How does a nanobody cover a surface that is part oily and part charged? This site on a DUF424 family protein from Methanogenium mixes hydrophobic side chains with acidic ones and exposed backbone, so a binder must bury nonpolar surface without stranding polar groups. Every structure and binding outcome described here is computed, not measured.

Target sequence: MYMKIHRYSGVGHIVAVCDTELLNTTLTDEDLTIHVNEGFYGTTQCTDDEVKDAIMHASNCNLIGKKAIRIAIECGILDKNGYMMIGDVPHAQIYRT

Starting nanobody: QVQLQESGGGLVQAGGSLRLSCAASGRGFELYAFGWFRQAPGKEREFVAAIMPGGTYIYDADSVKGRFAISRDNAKNTVYLQMNSLKPEDTAVYYCAAIFFPINLPDEDVYDYWGQGTQVTVSS

Modelled complex:
Amino acid sequence: MYMKIHRYSGVGHIVAVCDTELLNTTLTDEDLTIHVNEGFYGTTQCTDDEVKDAIMHASNCNLIGKKAIRIAIECGILDKNGYMMIGDVPHAQIYRT
Amino acid sequence: QVQLQESGGGLVQAGGSLRLSCAASGRGFELYAFGWFRQAPGKEREFVAAIMPGGTYIYDADSVKGRFAISRDNAKNTVYLQMNSLKPEDTAVYYCAAIFFPINLPDEDVYDYWGQGTQVTVSS
């Protein structure tokens, strides 16, 4: 999985996680078109354990892909119904605290 | 895909209040971050305030801190800018903008969609 940590003054940080095959692809669902931007999700591959540790300590998470969503549900930070679909691809945005 | 329309601008006396609205059409409103920007005559467009998709995290420019408040209503697909204690220096065209991947929200160049703008004029 690709992962990037975005740090903003006054907000804490956003952990962006993307399944490997999704980076730089375009997802379409009706009138919603989303380009899976490498500037946002990054080009650094991380292990499942590195992703788990990052999302458990994050203020905010942005997750796209089946593997990213499964890990977040397994960690208990995302409800099993707390994601949406963009075509066949699950996506979630999680805000903590 | 997202279309934005600002409203609520007008003429107001210094010290007064005004509420701007930004109506968004299209799918996925709850997924976007939104920003308000303004441009005074002869000046560059400047950041005013931004709100994350979750609605809890906001940013505001130092020039409006404590006076302006951004908010959003996901049920109505609308973003608001409450402007209090208005000054003549707040006179500008105010623009609503949206971004799906919220990185560097004060930077106007990161926003994907823009409204047409609404004029706010603060008289002395």
């Amino acid at each position: 999985m690709y992962m990037k940590i975005h740090r903003y003054s006054g907000v804490g940080h956003i952990v962006a996680v993307c399944d490997t095959e999704l980076l730089n692809t375009t997802l379409t669902d009706e009138d919603l078109t989303i380009h899976v931007n490498e500037g946002f999700y990054g080009t650094t591959q991380c292990t499942d354990d590195e992703v788990k540790d990052a999302i458990m300590h994050a203020s905010n998470c942005n997750l796209i892909g089946k593997k990213a969503i499964r890990i977040a549900i397994e960690c208990g930070i995302l409800d099993k119904n707390g994601y949406m679909m963009i075509g066949d691809v699950p996506h979630a945005q999680i805000y903590r605290t | 895909q997202v279309q934005l329309q600002e409203s609520g601008g007008g003429l107001v006396q210094a010290g007064g209040s005004l509420r701007l609205s930004c109506a968004a059409s299209g799918r996925g409103f709850e997924l976007y971050a939104f920003g308000w920007f303004r441009q005074a005559p002869g000046k560059e467009r400047e950041f005013v305030a931004a709100i994350m998709p979750g609605g809890t995290y906001i940013y505001d420019a130092d020039s409006v801190k404590g006076r302006f408040a951004i908010s959003r209503d996901n049920a109505k697909n609308t973003v608001y800018l409450q402007m209090n204690s208005l000054k003549p220096e707040d006179t500008a065209v105010y623009y609503c903008a949206a971004i799906f991947f919220p990185i560097n929200l004060p930077d106007e160049d990161v926003y994907d969609y823009w409204g047409q703008g609404t004029q706010v004029t603060v008289s002395s």

Numbering is sequential along each chain, not by an antibody scheme. Substitutions are always in the binder, and each mutant is built on and compared with the current lead, initially the starting nanobody.

## Position 31

What does p.Leu31Phe do in CDR1?

Prediction: Affinity is essentially unchanged. Like leucine, phenylalanine touches target Met84 and makes a backbone hydrogen bond to target Gln93. The ring adds packing on target His91 and Gln93, without evident benefit.

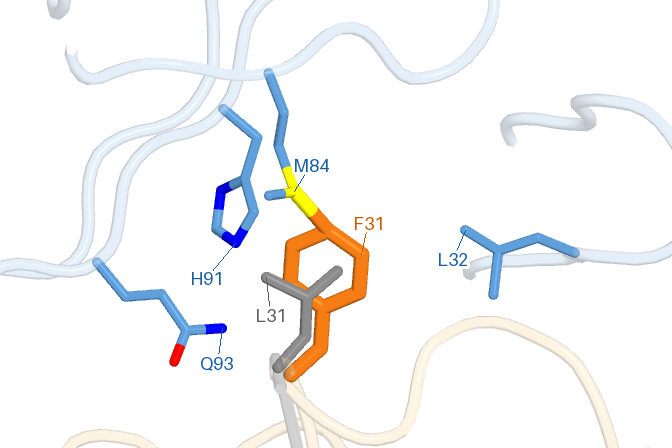
Position 31 in p.Leu31Phe, with the old side chain gray, the new one orange, and target residues including Met84, His91 and Gln93 blue. In every panel, a dashed line is a polar contact in that particular model; only those that persist from model to model count as bonds in the text.

## Position 27

Does the kind of positive charge matter in CDR1, as in p.Arg27Lys?

Prediction: The two are level by the score. Lysine keeps the salt bridge to target Asp29 and adds one to Glu30, but loses arginine's hydrogen bond to the Asp29 backbone. Either cation seems to suit this acidic stretch.

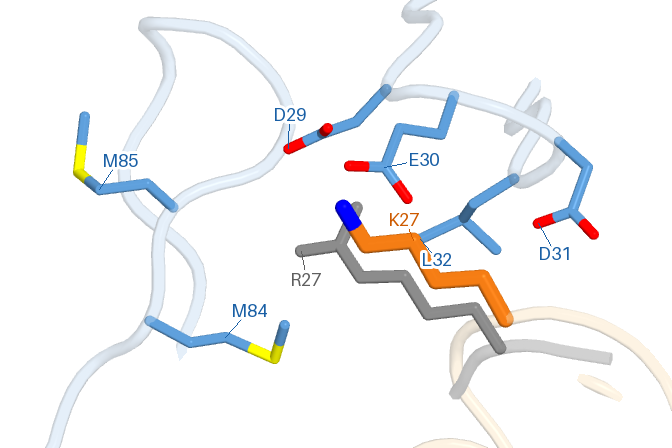
The p.Arg27Lys substitution beside target Asp29, Glu30 and Asp31.

## Position 26

How does another CDR1 charge, p.Gly26Lys, fare?

Prediction: It makes no real difference. Glycine only grazes target Asp31, and lysine finds no lasting partner, while binder Arg27 loses its hydrogen bond to the target backbone. Being near acidic residues does not guarantee a salt bridge.

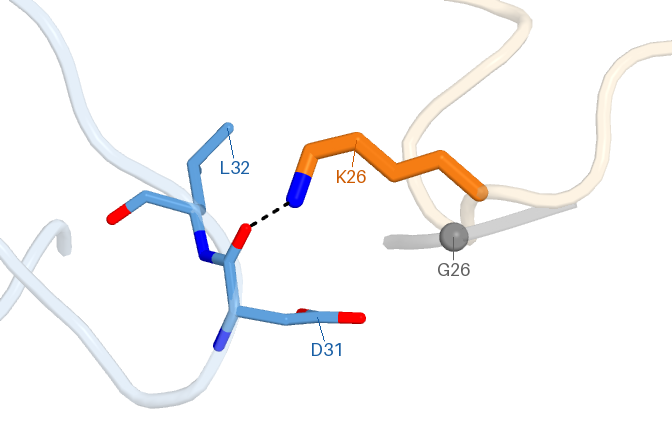
The p.Gly26Lys substitution near target Asp31 and Leu32.

## Position 57

What follows from p.Tyr57Trp in CDR2?

Prediction: The mutant ties with the current lead. Tryptophan preserves packing on target Val11 and Asn60 but drops tyrosine's hydrogen bonds to Thr97 and the Arg96 backbone, suggesting that those bonds contribute little.

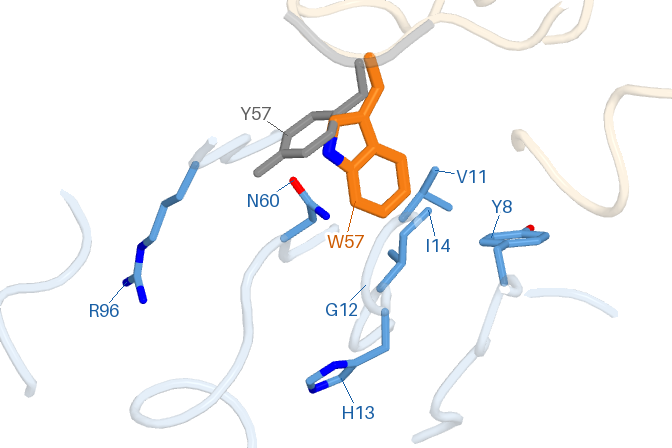
The p.Tyr57Trp substitution with target Val11, Asn60 and Arg96.

## Positions 53, 57 and 102

What happens with p.Pro53Phe + p.Tyr57Thr + p.Pro102Tyr, spanning CDR2 and CDR3?

Prediction: The mutant comes out behind, and its placement on the target is uncertain. In the current lead, Pro53 rests on target Gln93 and Tyr95, Tyr57 on target Val11, and Pro102 on target Phe40. Replacing rigid prolines may unsettle the loops, but no single substitution can be blamed.

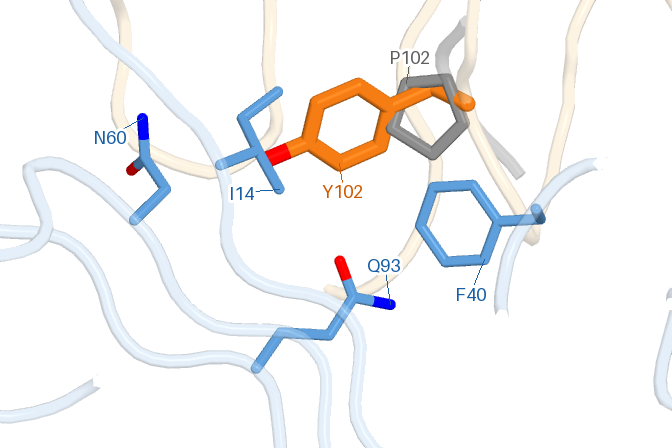
The p.Pro102Tyr substitution with target Ile14, Phe40, Asn60 and Gln93.

## Position 100

What is the effect of p.Phe100Leu in CDR3?

Prediction: It is expected to hurt. Phenylalanine lies against target Ile34, whereas the leucine mutant has no reliably modelled binding mode. Hydrophobicity alone seems insufficient, and the ring's size or flatness may matter.

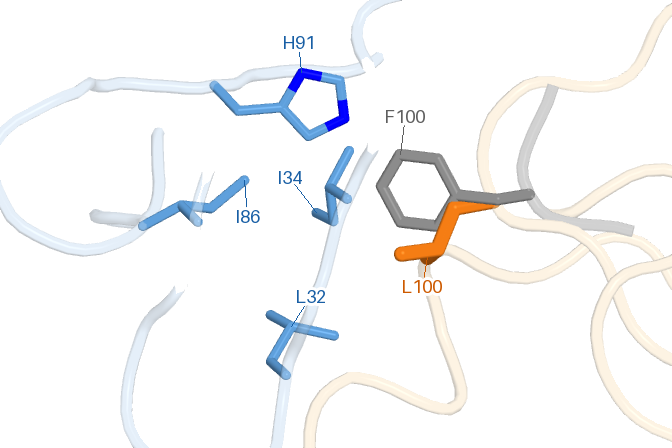
The p.Phe100Leu substitution with target Leu32, Ile34, Ile86 and His91.

## Position 101

How does a larger CDR3 ring, p.Phe101Trp, compare?

Prediction: Affinity stays about the same. Tryptophan retains packing on target Ile34, Asn37, Phe40 and Tyr41, and trades packing on His35 for a hydrogen bond to its backbone. This largely hydrophobic patch apparently accepts either ring.

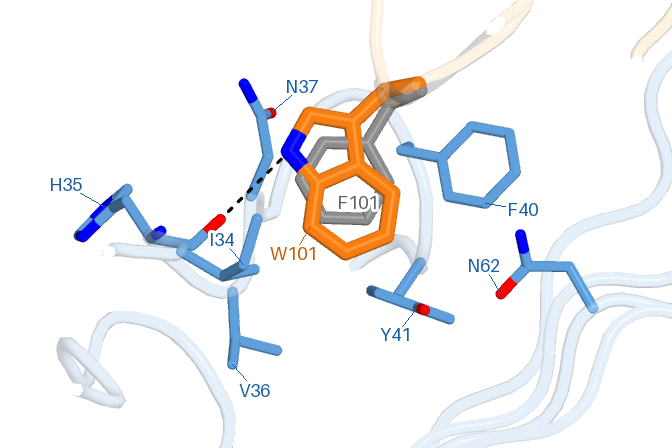
The p.Phe101Trp substitution among target Ile34, His35, Phe40 and Tyr41.

## Position 28

What does p.Gly28Trp bring to CDR1?

Prediction: The mutant comes out ahead and becomes the current lead. Glycine has no persistent contact, while tryptophan lies on target Asp29, Leu32 and Met84 and hydrogen-bonds to Asp31. A nonpolar ring carrying a donor plausibly suits this border between oily and acidic surface. Binder Phe100 also gains target Leu32, and binder Arg27 exchanges its hydrogen bond to the target backbone for a salt bridge with Glu30.

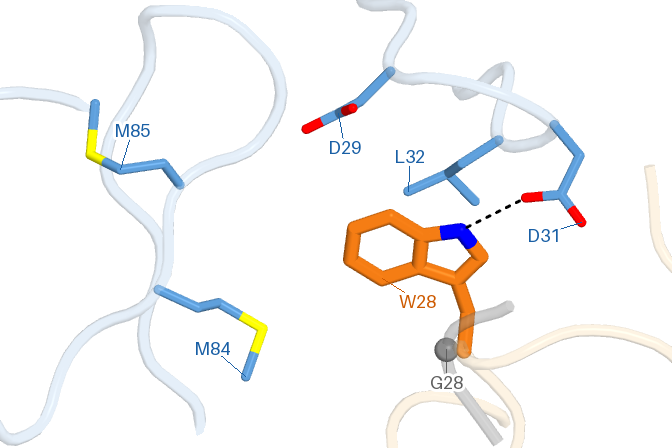
The p.Gly28Trp substitution with target Asp29, Asp31, Leu32 and Met84.

## Position 103

Does p.Ile103Tyr in CDR3 alter the picture?

Prediction: It is neither a gain nor a loss, and is not kept. Tyrosine extends isoleucine's contact with target Gly39 and Phe40 to Asn37. Meanwhile binder Arg27 loses its salt bridge to target Asp29, which may offset the extra packing.

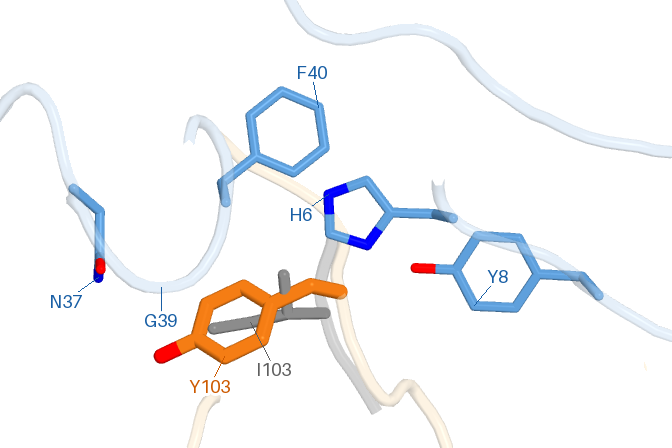
The p.Ile103Tyr substitution beside target Asn37, Gly39 and Phe40.

## Position 102

What comes of p.Pro102Trp in CDR3?

Prediction: Affinity is lower. Proline touches target Phe40 and hydrogen-bonds through its backbone to target Tyr8. Tryptophan instead reaches target Ile14, Asn60, Asn62, Gln93 and Tyr95, while binder Phe100 loses target Leu32. The broader contact may come at the price of a loop shape that proline supports.

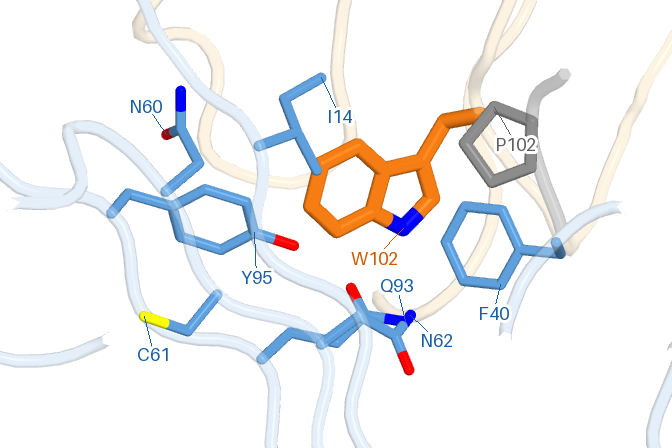
The p.Pro102Trp substitution with target Ile14, Phe40, Asn62 and Tyr95.

## Positions 31, 54 and 103

How does p.Leu31Tyr + p.Gly54Asn + p.Ile103Tyr, one substitution per CDR, perform?

Prediction: It is superior by the score, and all three carry forward. Tyr31 keeps leucine's contacts with target Met84 and Gln93. Asn54 packs on target Tyr95 and hydrogen-bonds to its backbone, where glycine hardly makes contact. Tyr103 adds packing and a hydrogen bond with target Asn37. The new polar contacts may help, but p.Ile103Tyr alone is neutral and the others are not isolated, so credit stays with the set.

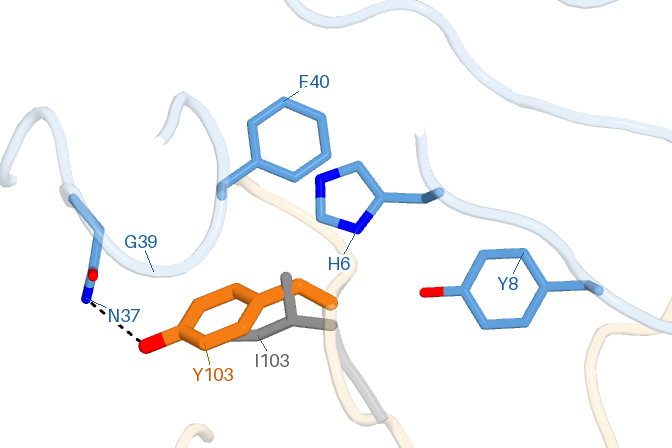
The p.Ile103Tyr substitution with target Asn37, Gly39 and Phe40.

## Position 32

What does removing a CDR1 hydroxyl through p.Tyr32Phe do?

Prediction: It gives a gain, making this the current lead. Both rings contact target Leu32, a nonpolar partner that may prefer phenylalanine. Elsewhere, binder Val2 gains packing and a backbone hydrogen bond with target Asp31, and binder Arg27 recovers its salt bridge to target Asp29. The benefit may therefore be partly indirect.

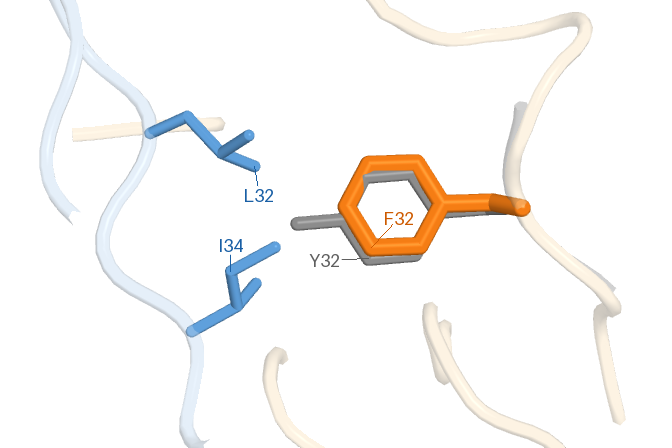
The p.Tyr32Phe substitution near target Leu32 and Ile34.

## Positions 52, 100 and 101

Where does p.Met52Ile + p.Phe100Ser + p.Phe101Tyr, in CDR2 and CDR3, land?

Prediction: It falls far behind. Phe100 covers target Leu32, Ile34, Ile86 and His91, but serine retains only Ile34. Phe101 spans target Ile34, His35, Val36, Phe40, Tyr41 and Ile64, while tyrosine keeps just Phe40 and a hydrogen bond to the His35 backbone. Ile52 touches target Tyr95, replacing a marginal methionine. Lost hydrophobic burial is the likely cause, though individual effects cannot be separated.

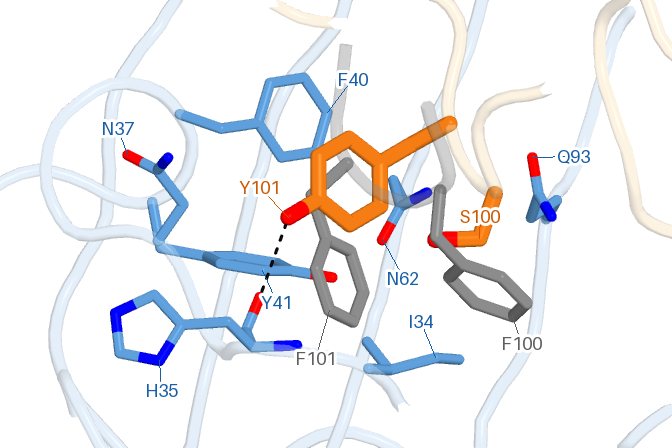
The p.Phe101Tyr + p.Phe100Ser substitutions with target Ile34, His35, Phe40 and Tyr41.

## Positions 54, 56 and 103

What about p.Asn54Met + p.Thr56Tyr + p.Tyr103Thr, in CDR2 and CDR3?

Prediction: The combination is inferior by the score. Met54 touches target Tyr95 as asparagine does, and position 56 stays peripheral. Thr103 keeps target Gly39 and Phe40 and adds a hydrogen bond to the Gly39 backbone, but loses Asn37. These modest changes do not clearly explain the result.

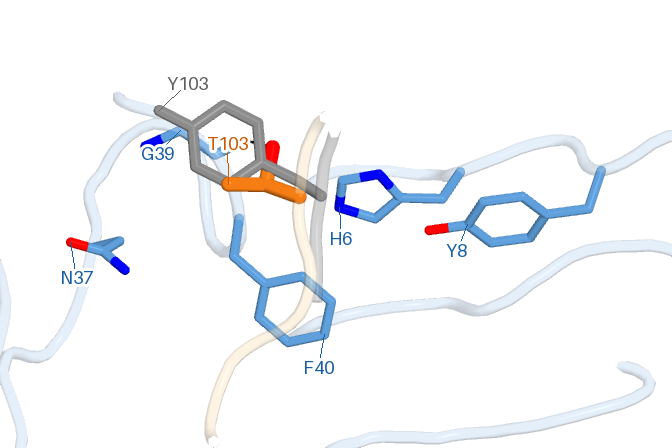
The p.Tyr103Thr substitution beside target Asn37, Gly39 and Phe40.

## Positions 28, 31 and 101

What results from p.Trp28Gly + p.Tyr31Phe + p.Phe101Leu, in CDR1 and CDR3?

Prediction: Affinity is much lower. Glycine gives up all of tryptophan's contacts, Leu101 reaches only target Phe40 and Tyr41, and binder Val2 leaves target Asp31. Phe31 preserves tyrosine's contacts. Losing the rings at 28 and 101 probably accounts for the drop, in unknown shares.

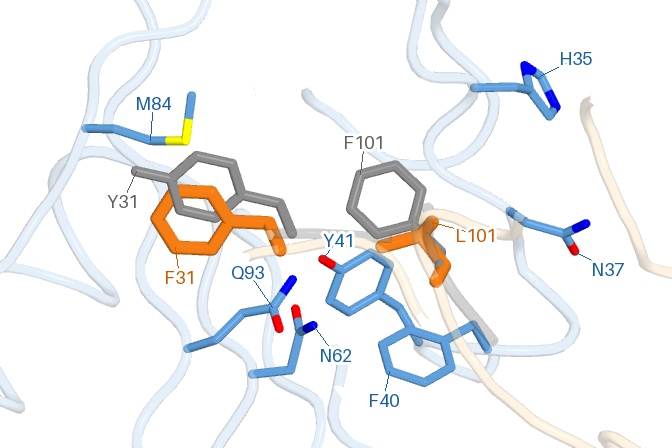
The p.Phe101Leu + p.Tyr31Phe substitutions with target Phe40, Tyr41, Met84 and Gln93.

## Position 113

How does p.Tyr113Leu in CDR3 compare?

Prediction: The two are roughly even, and the current lead stands. Tyrosine hydrogen-bonds to the backbone of target Thr33, while leucine makes no sustained contact. That bond appears dispensable.

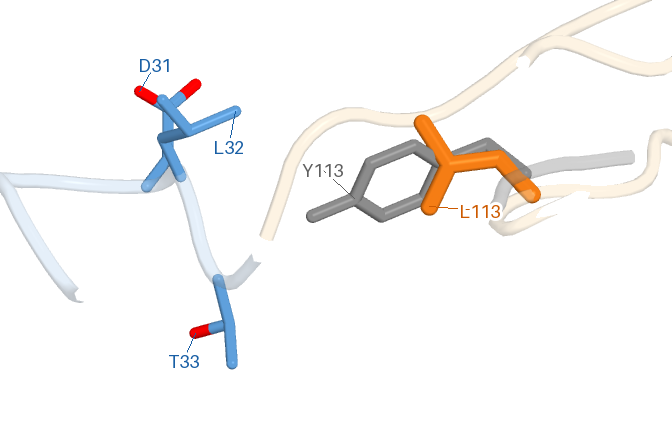
The p.Tyr113Leu substitution near target Asp31, Leu32 and Thr33.

## What the target asks of a binder

The best design overall carries p.Gly28Trp + p.Leu31Tyr + p.Tyr32Phe + p.Gly54Asn + p.Ile103Tyr. It comes out far ahead of the start in the prediction, with a confidently modelled interface.

Final nanobody: QVQLQESGGGLVQAGGSLRLSCAASGRWFEYFAFGWFRQAPGKEREFVAAIMPNGTYIYDADSVKGRFAISRDNAKNTVYLQMNSLKPEDTAVYYCAAIFFPYNLPDEDVYDYWGQGTQVTVSS

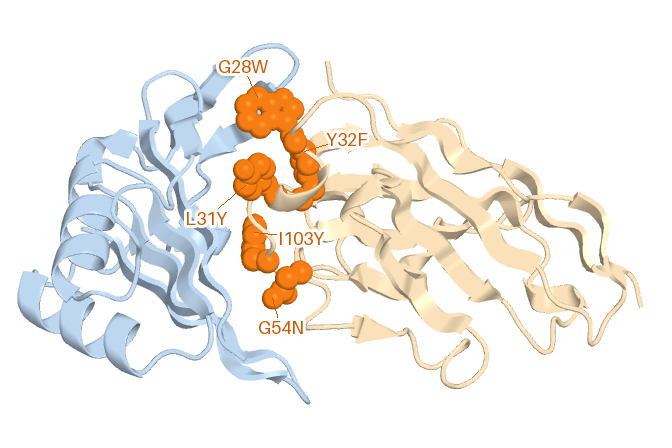
The whole final complex, with the target pale blue, the binder pale orange, and side chains that differ from the start as orange spheres.

The predictions favor an aromatic core: binder Phe100 against target Leu32, Ile34 and Ile86, and phenylalanine or tryptophan at 101 against target Ile34, Phe40 and Tyr41, followed by proline at 102. In CDR1 they favor Trp28, linking target Leu32 and Met84 with Asp31, and Phe32 on target Leu32. Arginine or lysine at 27 suits target Asp29 and Glu30.

Binder Tyr31, Asn54 and Tyr103 are favored as a group, meeting target Met84, Tyr95 and Asn37 respectively. Positions 26, 57 and 113 tolerate the single substitutions tried.

The predictions argue against leucine at 100, tryptophan at 102, and combinations that strip rings from 28, 100 or 101. Extra contacts alone do not ensure a predicted gain, so new side chains should fill unused surface while leaving the aromatic core in place.